# Mutating a nanobody against coactivator p15

The target is activated RNA polymerase II transcriptional coactivator p15 from Percomorphaceae, possibly one domain of it: MTKSSSPSVSKMPKSKEVLSSTSGSDSDSEVETKIGKMRYVSVRDFKGKVLIDIREYWMNQDGEMKPGKKGISLNPEQWNQLKDQISEIDDAMKRI

The starting binder is a nanobody: QVQLQESGGGLVQPGGSLRLSCAASGLTFRIPLMSWYRQAPGKERELVATTNDDGDIIQYADSVKGRFTISRDNAKNTVSLQMNSLKPEDTAVYYCNLGYLRSGEPERYWGQGTQVTVSS

In silico complex, binder last:
Amino acid sequence: MTKSSSPSVSKMPKSKEVLSSTSGSDSDSEVETKIGKMRYVSVRDFKGKVLIDIREYWMNQDGEMKPGKKGISLNPEQWNQLKDQISEIDDAMKRI
Amino acid sequence: QVQLQESGGGLVQPGGSLRLSCAASGLTFRIPLMSWYRQAPGKERELVATTNDDGDIIQYADSVKGRFTISRDNAKNTVSLQMNSLKPEDTAVYYCNLGYLRSGEPERYWGQGTQVTVSS
């Protein structure tokens, strides 16, 4: 298993903590967080850059899991911007 | 280190039942899919049953529908296959399989297999 490295991030806000990907201690290095039915947040290495991928997965007729075409990848800066907006998003949800 | 331990195989008469079990250890992450596959001599490995972590997505091969039941215990990371009304054509090596994500990429981990033989 190739360990995902924390590639250089070209942009990091000084006032915000930059999160690096961290794997478990048993040689599994990836963070995979379930957020719904077959929907996961993954930290991936794409061309040497760290991305936070939010995506739906599906299962083919042979039982193989496949990534869905609909999803989004965020770089760490975009992820930090989203984190900074969580309270506003939560408030907006309550007003609906 | 991920390890799979399969059990429950054996020799059984037609019409009998067996329960296969597969315990996964060394896991520090969620396993989206747990599955059973089988391979008879001279044939390709085929999906028998699969279930996701919530148990709301379950798939069976047509040949086993109504006779086999897959279940999993997420607290113990164990997947089981209850096999009822067994037929000679169910004779195969049965493999436990974990389907998981690595950097957003689906990956699989295979067990060693357990023999099921249905014969008079």

The site spans target strands bearing Tyr40, Tyr57, Met59 and Met65, along with charged Glu32, Lys34 and Arg44, and loops carrying Lys37 and Met38. Nanobody numbering is sequential along the chain. Every structure and binding outcome here is computed rather than measured.

## Ser103Gly and Arg108Gln

Put simply, glycine in place of Ser103 and glutamine in place of Arg108 make this binder stick more tightly in the prediction. CDR3 position 103 loses its contacts with target Arg44 but keeps a backbone hydrogen bond to Glu32, while 108 stays peripheral. Glycine may ease the loop's turn, though neither mutation is tested alone. The pair becomes the running best.

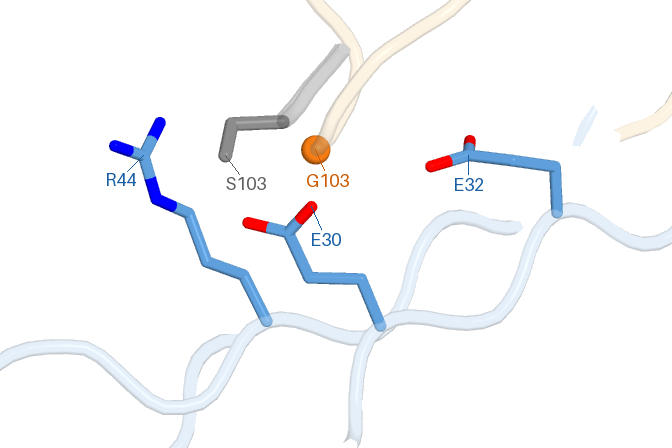
Ser103Gly near target Glu30, Glu32 and Arg44, with the old side chain gray, the new orange and the target blue. In every panel, a dashed line is a polar contact in that particular model; the description keeps to bonds found in a majority of the models.

## Pro32Ile

Taken on its own, isoleucine in place of Pro32 appears to favor predicted binding. In CDR1, proline rests against target Tyr40 and Met65. Isoleucine also reaches Met38 as the pose adjusts, probably covering this hydrophobic patch more fully. It joins the running best.

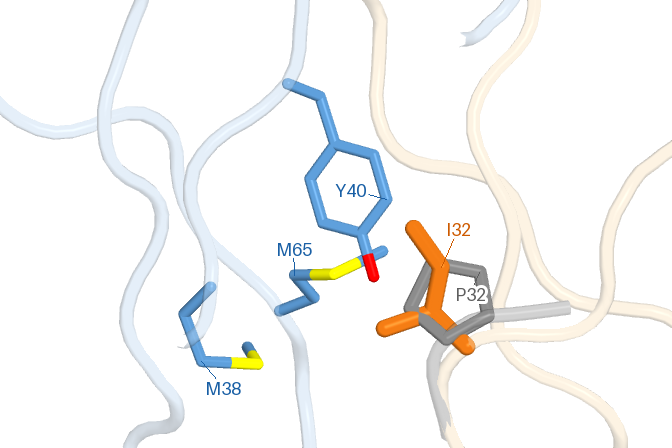
Pro32Ile with target Met38, Tyr40 and Met65.

## Phe29Leu and Pro106Asn

With leucine in place of Phe29 and asparagine in place of Pro106, modeled affinity declines sharply. The CDR3 proline lies against target Tyr57, Met65, Lys66 and Pro67; asparagine retains only Met65, adding a hydrogen bond to its backbone. Lost packing is a likely cause, although Leu29, which just grazes target Glu32, could also disturb CDR1.

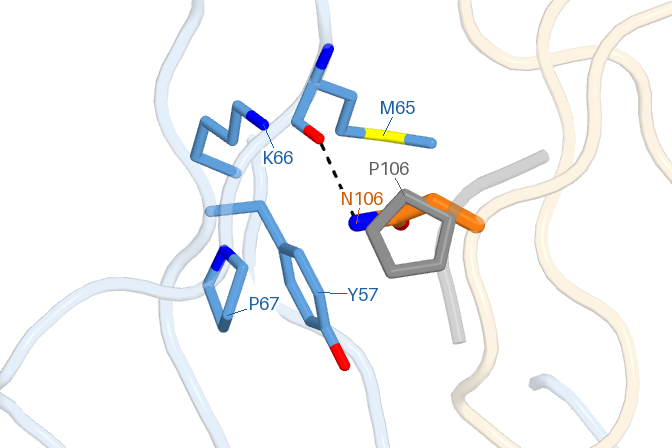
Pro106Asn with target Tyr57, Met65, Lys66 and Pro67.

## Leu101Lys

Incorporating lysine in place of Leu101 is expected to reduce affinity greatly. Lysine keeps this CDR3 leucine's target neighbors, Glu32, Tyr40, Tyr57 and Met65, and gains a salt bridge to Glu32. But the pose moves, pulling binder Leu33 off target Met65 and breaking binder Gln59's hydrogen bond. The bridge probably cannot repay placing a charge in largely hydrophobic surroundings.

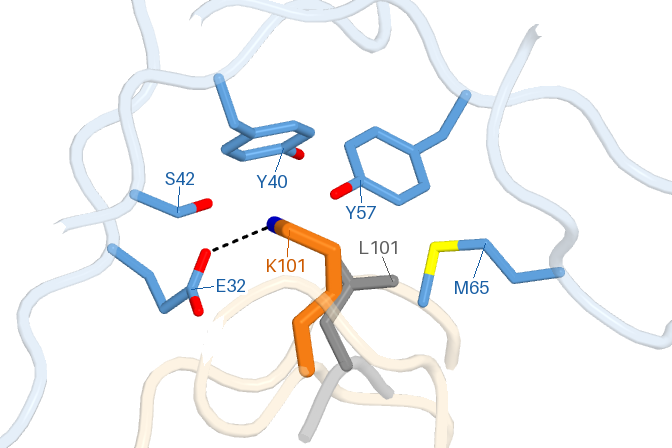
Leu101Lys among target Glu32, Tyr40, Ser42, Tyr57 and Met65.

## Leu101Ile and Gln108Arg

Given isoleucine in place of Leu101 and arginine in place of Gln108, the binder is predicted to bind less readily. Isoleucine branches closer to the backbone and here loses target Met65. The restored arginine, like glutamine, only skims target Gly63 and Glu64. Either mutation could contribute.

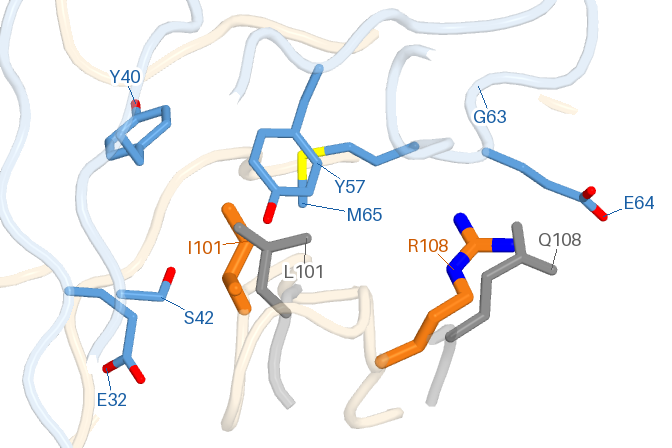
Leu101Ile and Gln108Arg with target Glu32, Tyr40, Tyr57, Gly63, Glu64 and Met65.

## Ile32Tyr

Here is the call for tyrosine in place of Ile32: predicted binding is far down. Isoleucine nestles against target Met38, Tyr40 and Met65, whereas the tyrosine variant cannot be placed reliably. The ring may be too bulky, but no trustworthy contacts confirm that.

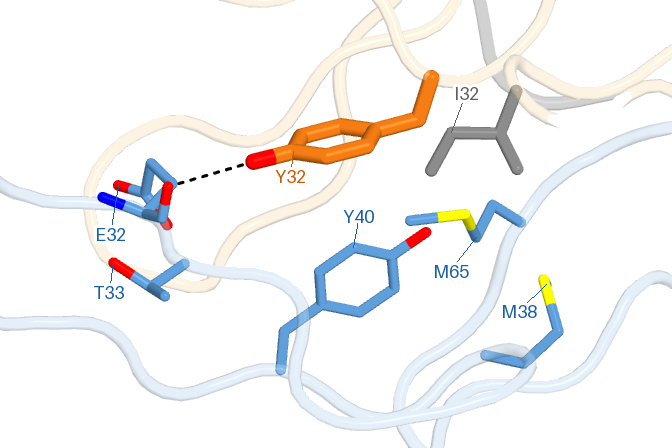
Ile32Tyr near target Met38, Tyr40 and Met65.

## Glu107Ser and Tyr109Leu

Put simply, serine in place of Glu107 and leucine in place of Tyr109 leave the modeled grip about as before. Neither CDR3 position touches the target consistently in either version, which may explain the tolerance. The running best stands.

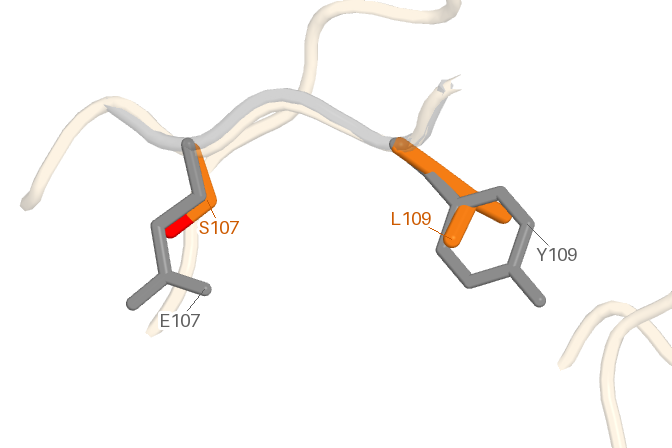
Glu107Ser and Tyr109Leu, with no target residue close enough to draw.

## Arg30Ile and Tyr109Glu

Taken together, isoleucine in place of Arg30 and glutamate in place of Tyr109 appear roughly neutral for predicted binding. In the running best, CDR1's Arg30 only brushes target Glu32, Lys34 and Tyr40; isoleucine brushes Glu32 alone. Position 109 remains off the interface, so little seems at stake. Neither is kept.

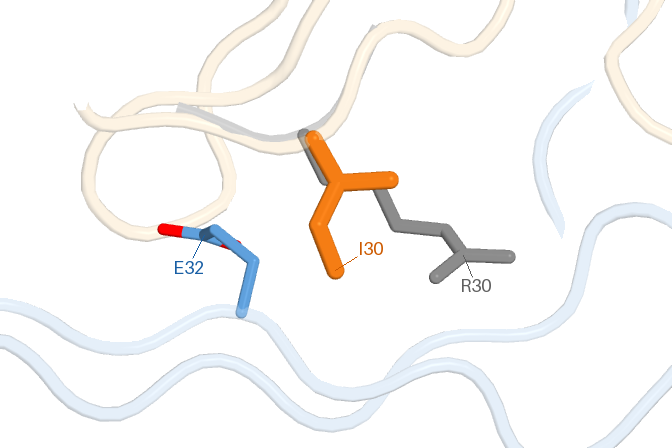
Arg30Ile beside target Glu32.

## Phe29Pro and Ile32Pro

For the candidate with proline in place of both Phe29 and Ile32, computed affinity declines. Position 32 gives up target Met38, although binder Leu33 picks it up. The drop fits a reversal of the earlier isoleucine gain, but Pro29, which makes no lasting target contact, might also strain CDR1.

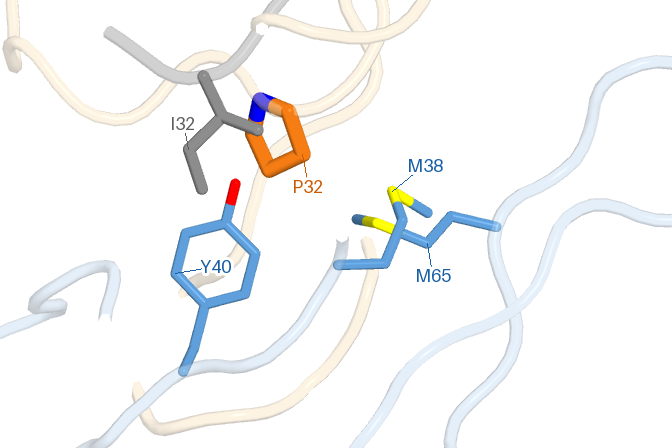
Ile32Pro with target Met38, Tyr40 and Met65.

## Thr50Gly and Gly55Ile

Incorporating glycine in place of Thr50 and isoleucine in place of Gly55 is predicted to boost affinity. Position 50 goes from packing against target Met59 to scarcely meeting it, and 55 stays clear of the target. Binder Asn52 gains target Met38, while binder Asp53 loses packing on Lys34 and Gln59 loses its hydrogen bond to the target's Gln61 backbone. CDR2 may settle better, but the contacts give no clear explanation. Both mutations enter the running best.

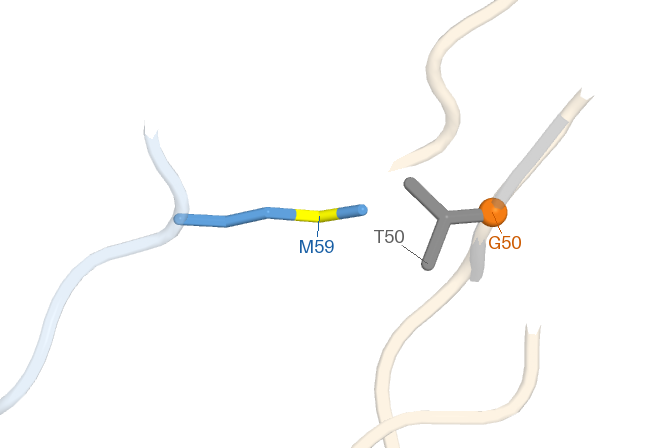
Thr50Gly beside target Met59.

## Arg30Leu and Gln108Gly

With leucine in place of Arg30 and glycine in place of Gln108, the modeled binder binds about as before. Leucine turns a glancing contact with target Tyr40 into real packing, and glycine drops a faint one with Glu64. These edge positions seem to matter little, and the running best is unchanged.

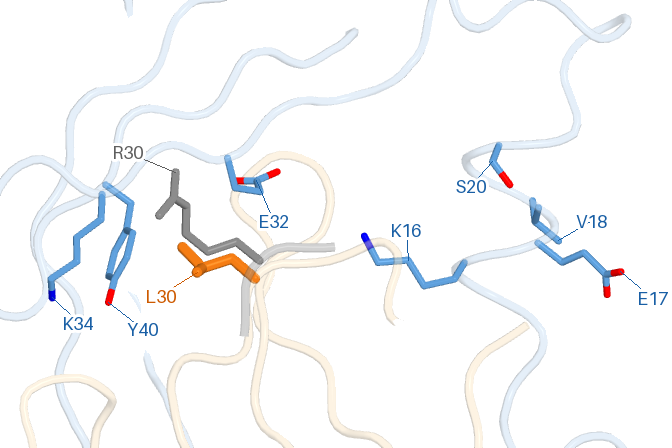
Arg30Leu near target Glu32, Lys34 and Tyr40.

## Gly50Leu and Asp53Tyr

The call for leucine in place of Gly50 and tyrosine in place of Asp53 is that predicted binding falls steeply. Leucine adds packing against target Met59 and Gly63, but tyrosine forfeits aspartate's salt bridge to Lys34 and hydrogen bond to Tyr40. Binder Asn52 and Asp56 also let go of target Met38 and Lys37, respectively. Lost polar pairing, crowding at 50, or both could be responsible.

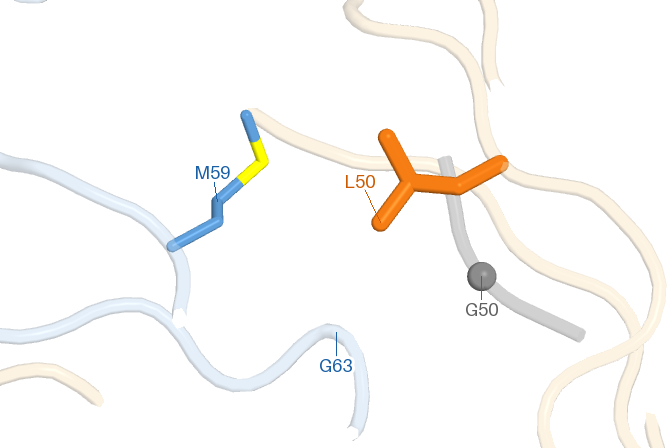
Gly50Leu with target Met59 and Gly63.

## Leu101Phe

Put simply, phenylalanine in place of Leu101 loosens the predicted grip. The ring meets the same target residues as leucine, but the backbone hydrogen bonds from binder Gly103 and Gly104 to target Glu32 and Tyr57 disappear. Extra bulk plausibly displaces CDR3.

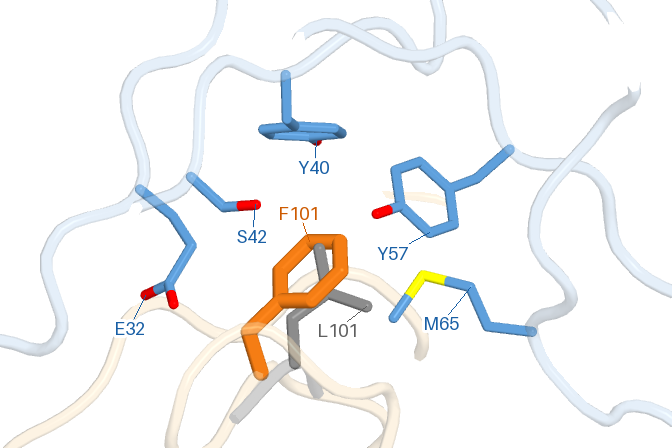
Leu101Phe among target Glu32, Tyr40, Ser42, Tyr57 and Met65.

## Leu101His

Taken alone, histidine in place of Leu101 appears to disfavor modeled binding. It keeps leucine's neighbors and adds a hydrogen bond to target Glu32. Binder Gly103 gains one to target Glu30, but binder Glu105 loses its salt bridge to Arg44. A flat, polar ring seems to fit less well than leucine.

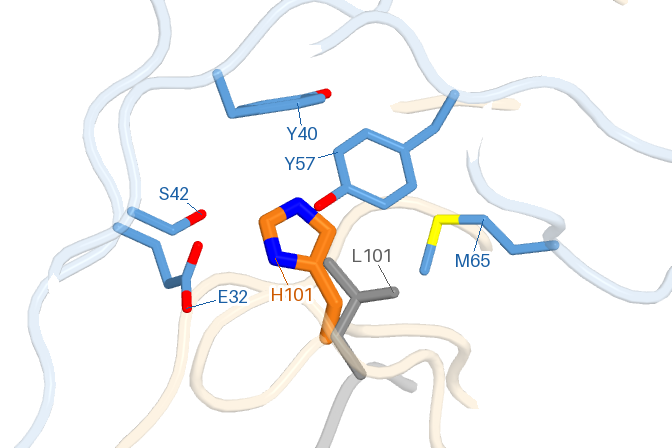
Leu101His among target Glu32, Tyr40, Ser42, Tyr57 and Met65.

## Gly26Asn

For the variant with asparagine in place of Gly26, predicted affinity holds roughly steady. Neither residue at this CDR1 position has a stable target contact, and the mutation is not carried forward.

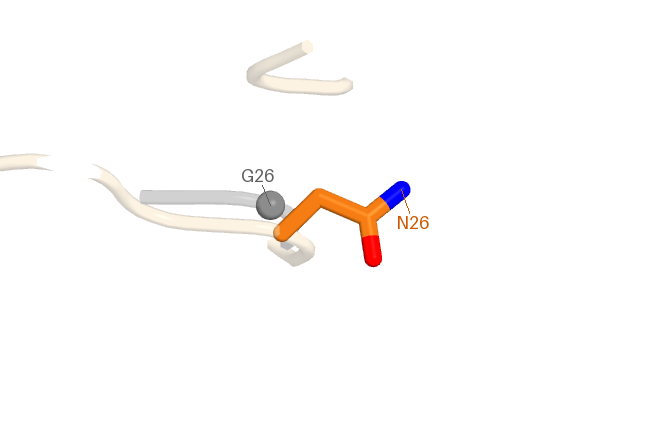
Gly26Asn, with no target residue close enough to draw.

## Ile31Phe and Leu101Ile

Incorporating phenylalanine in place of Ile31 and isoleucine in place of Leu101 is expected to reduce affinity. Position 31 has no regular target contact either way. This time Ile101 keeps all of leucine's partners, including target Met65, so losing that contact cannot explain both Ile101 candidates. Shape may matter, though isoleucine is never tested alone.

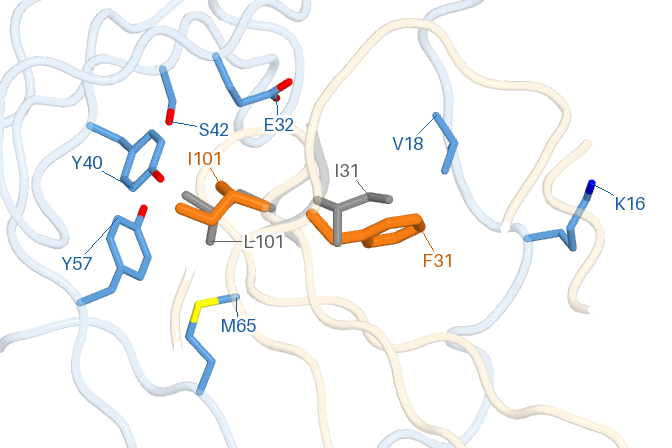
Ile31Phe and Leu101Ile near target Glu32, Tyr40, Tyr57 and Met65.

## The final design

The overall best combines Pro32Ile, Thr50Gly, Gly55Ile, Ser103Gly and Arg108Gln. It is predicted to bind far better than the starting nanobody, with a confidently modeled interface.

Its sequence is: QVQLQESGGGLVQPGGSLRLSCAASGLTFRIILMSWYRQAPGKERELVAGTNDDIDIIQYADSVKGRFTISRDNAKNTVSLQMNSLKPEDTAVYYCNLGYLRGGEPEQYWGQGTQVTVSS

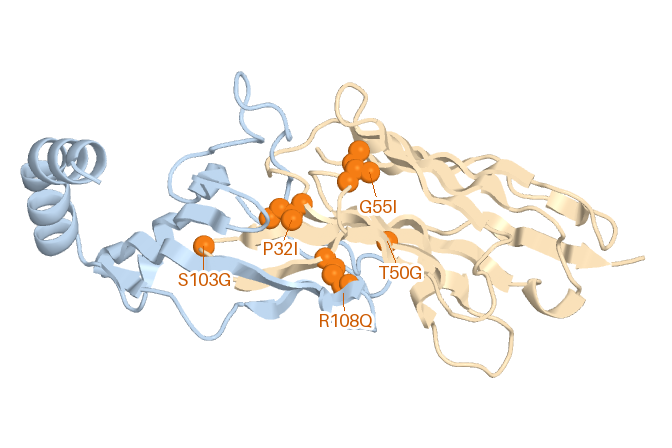
The final complex, with the target pale blue, the binder pale orange and the mutated side chains as orange spheres.

## What this target wants

The predictions favor well-fitted hydrophobic side chains around target Met38, Tyr40, Tyr57 and Met65: isoleucine at binder position 32, leucine at 101 and, on paired evidence, proline at 106. They disfavor tyrosine at 32 and a charge or ring at 101, even when it adds a polar bond.

Around that core, the favored model pairs binder Asp53 and Asp54 with target Lys34, Asp56 with Lys37, Arg102 with Glu30, and Glu105 with Arg44. Binder Gly103 and Gly104 supply backbone hydrogen bonds. Most of these positions are untested individually.

The predictions also favor Gly50 together with Ile55, and argue against combining a bulky residue at 50 with the loss of Asp53. Binder positions 26, 30, 107 and 109 appear tolerant, but the mutations tried there offer no clear predicted gain.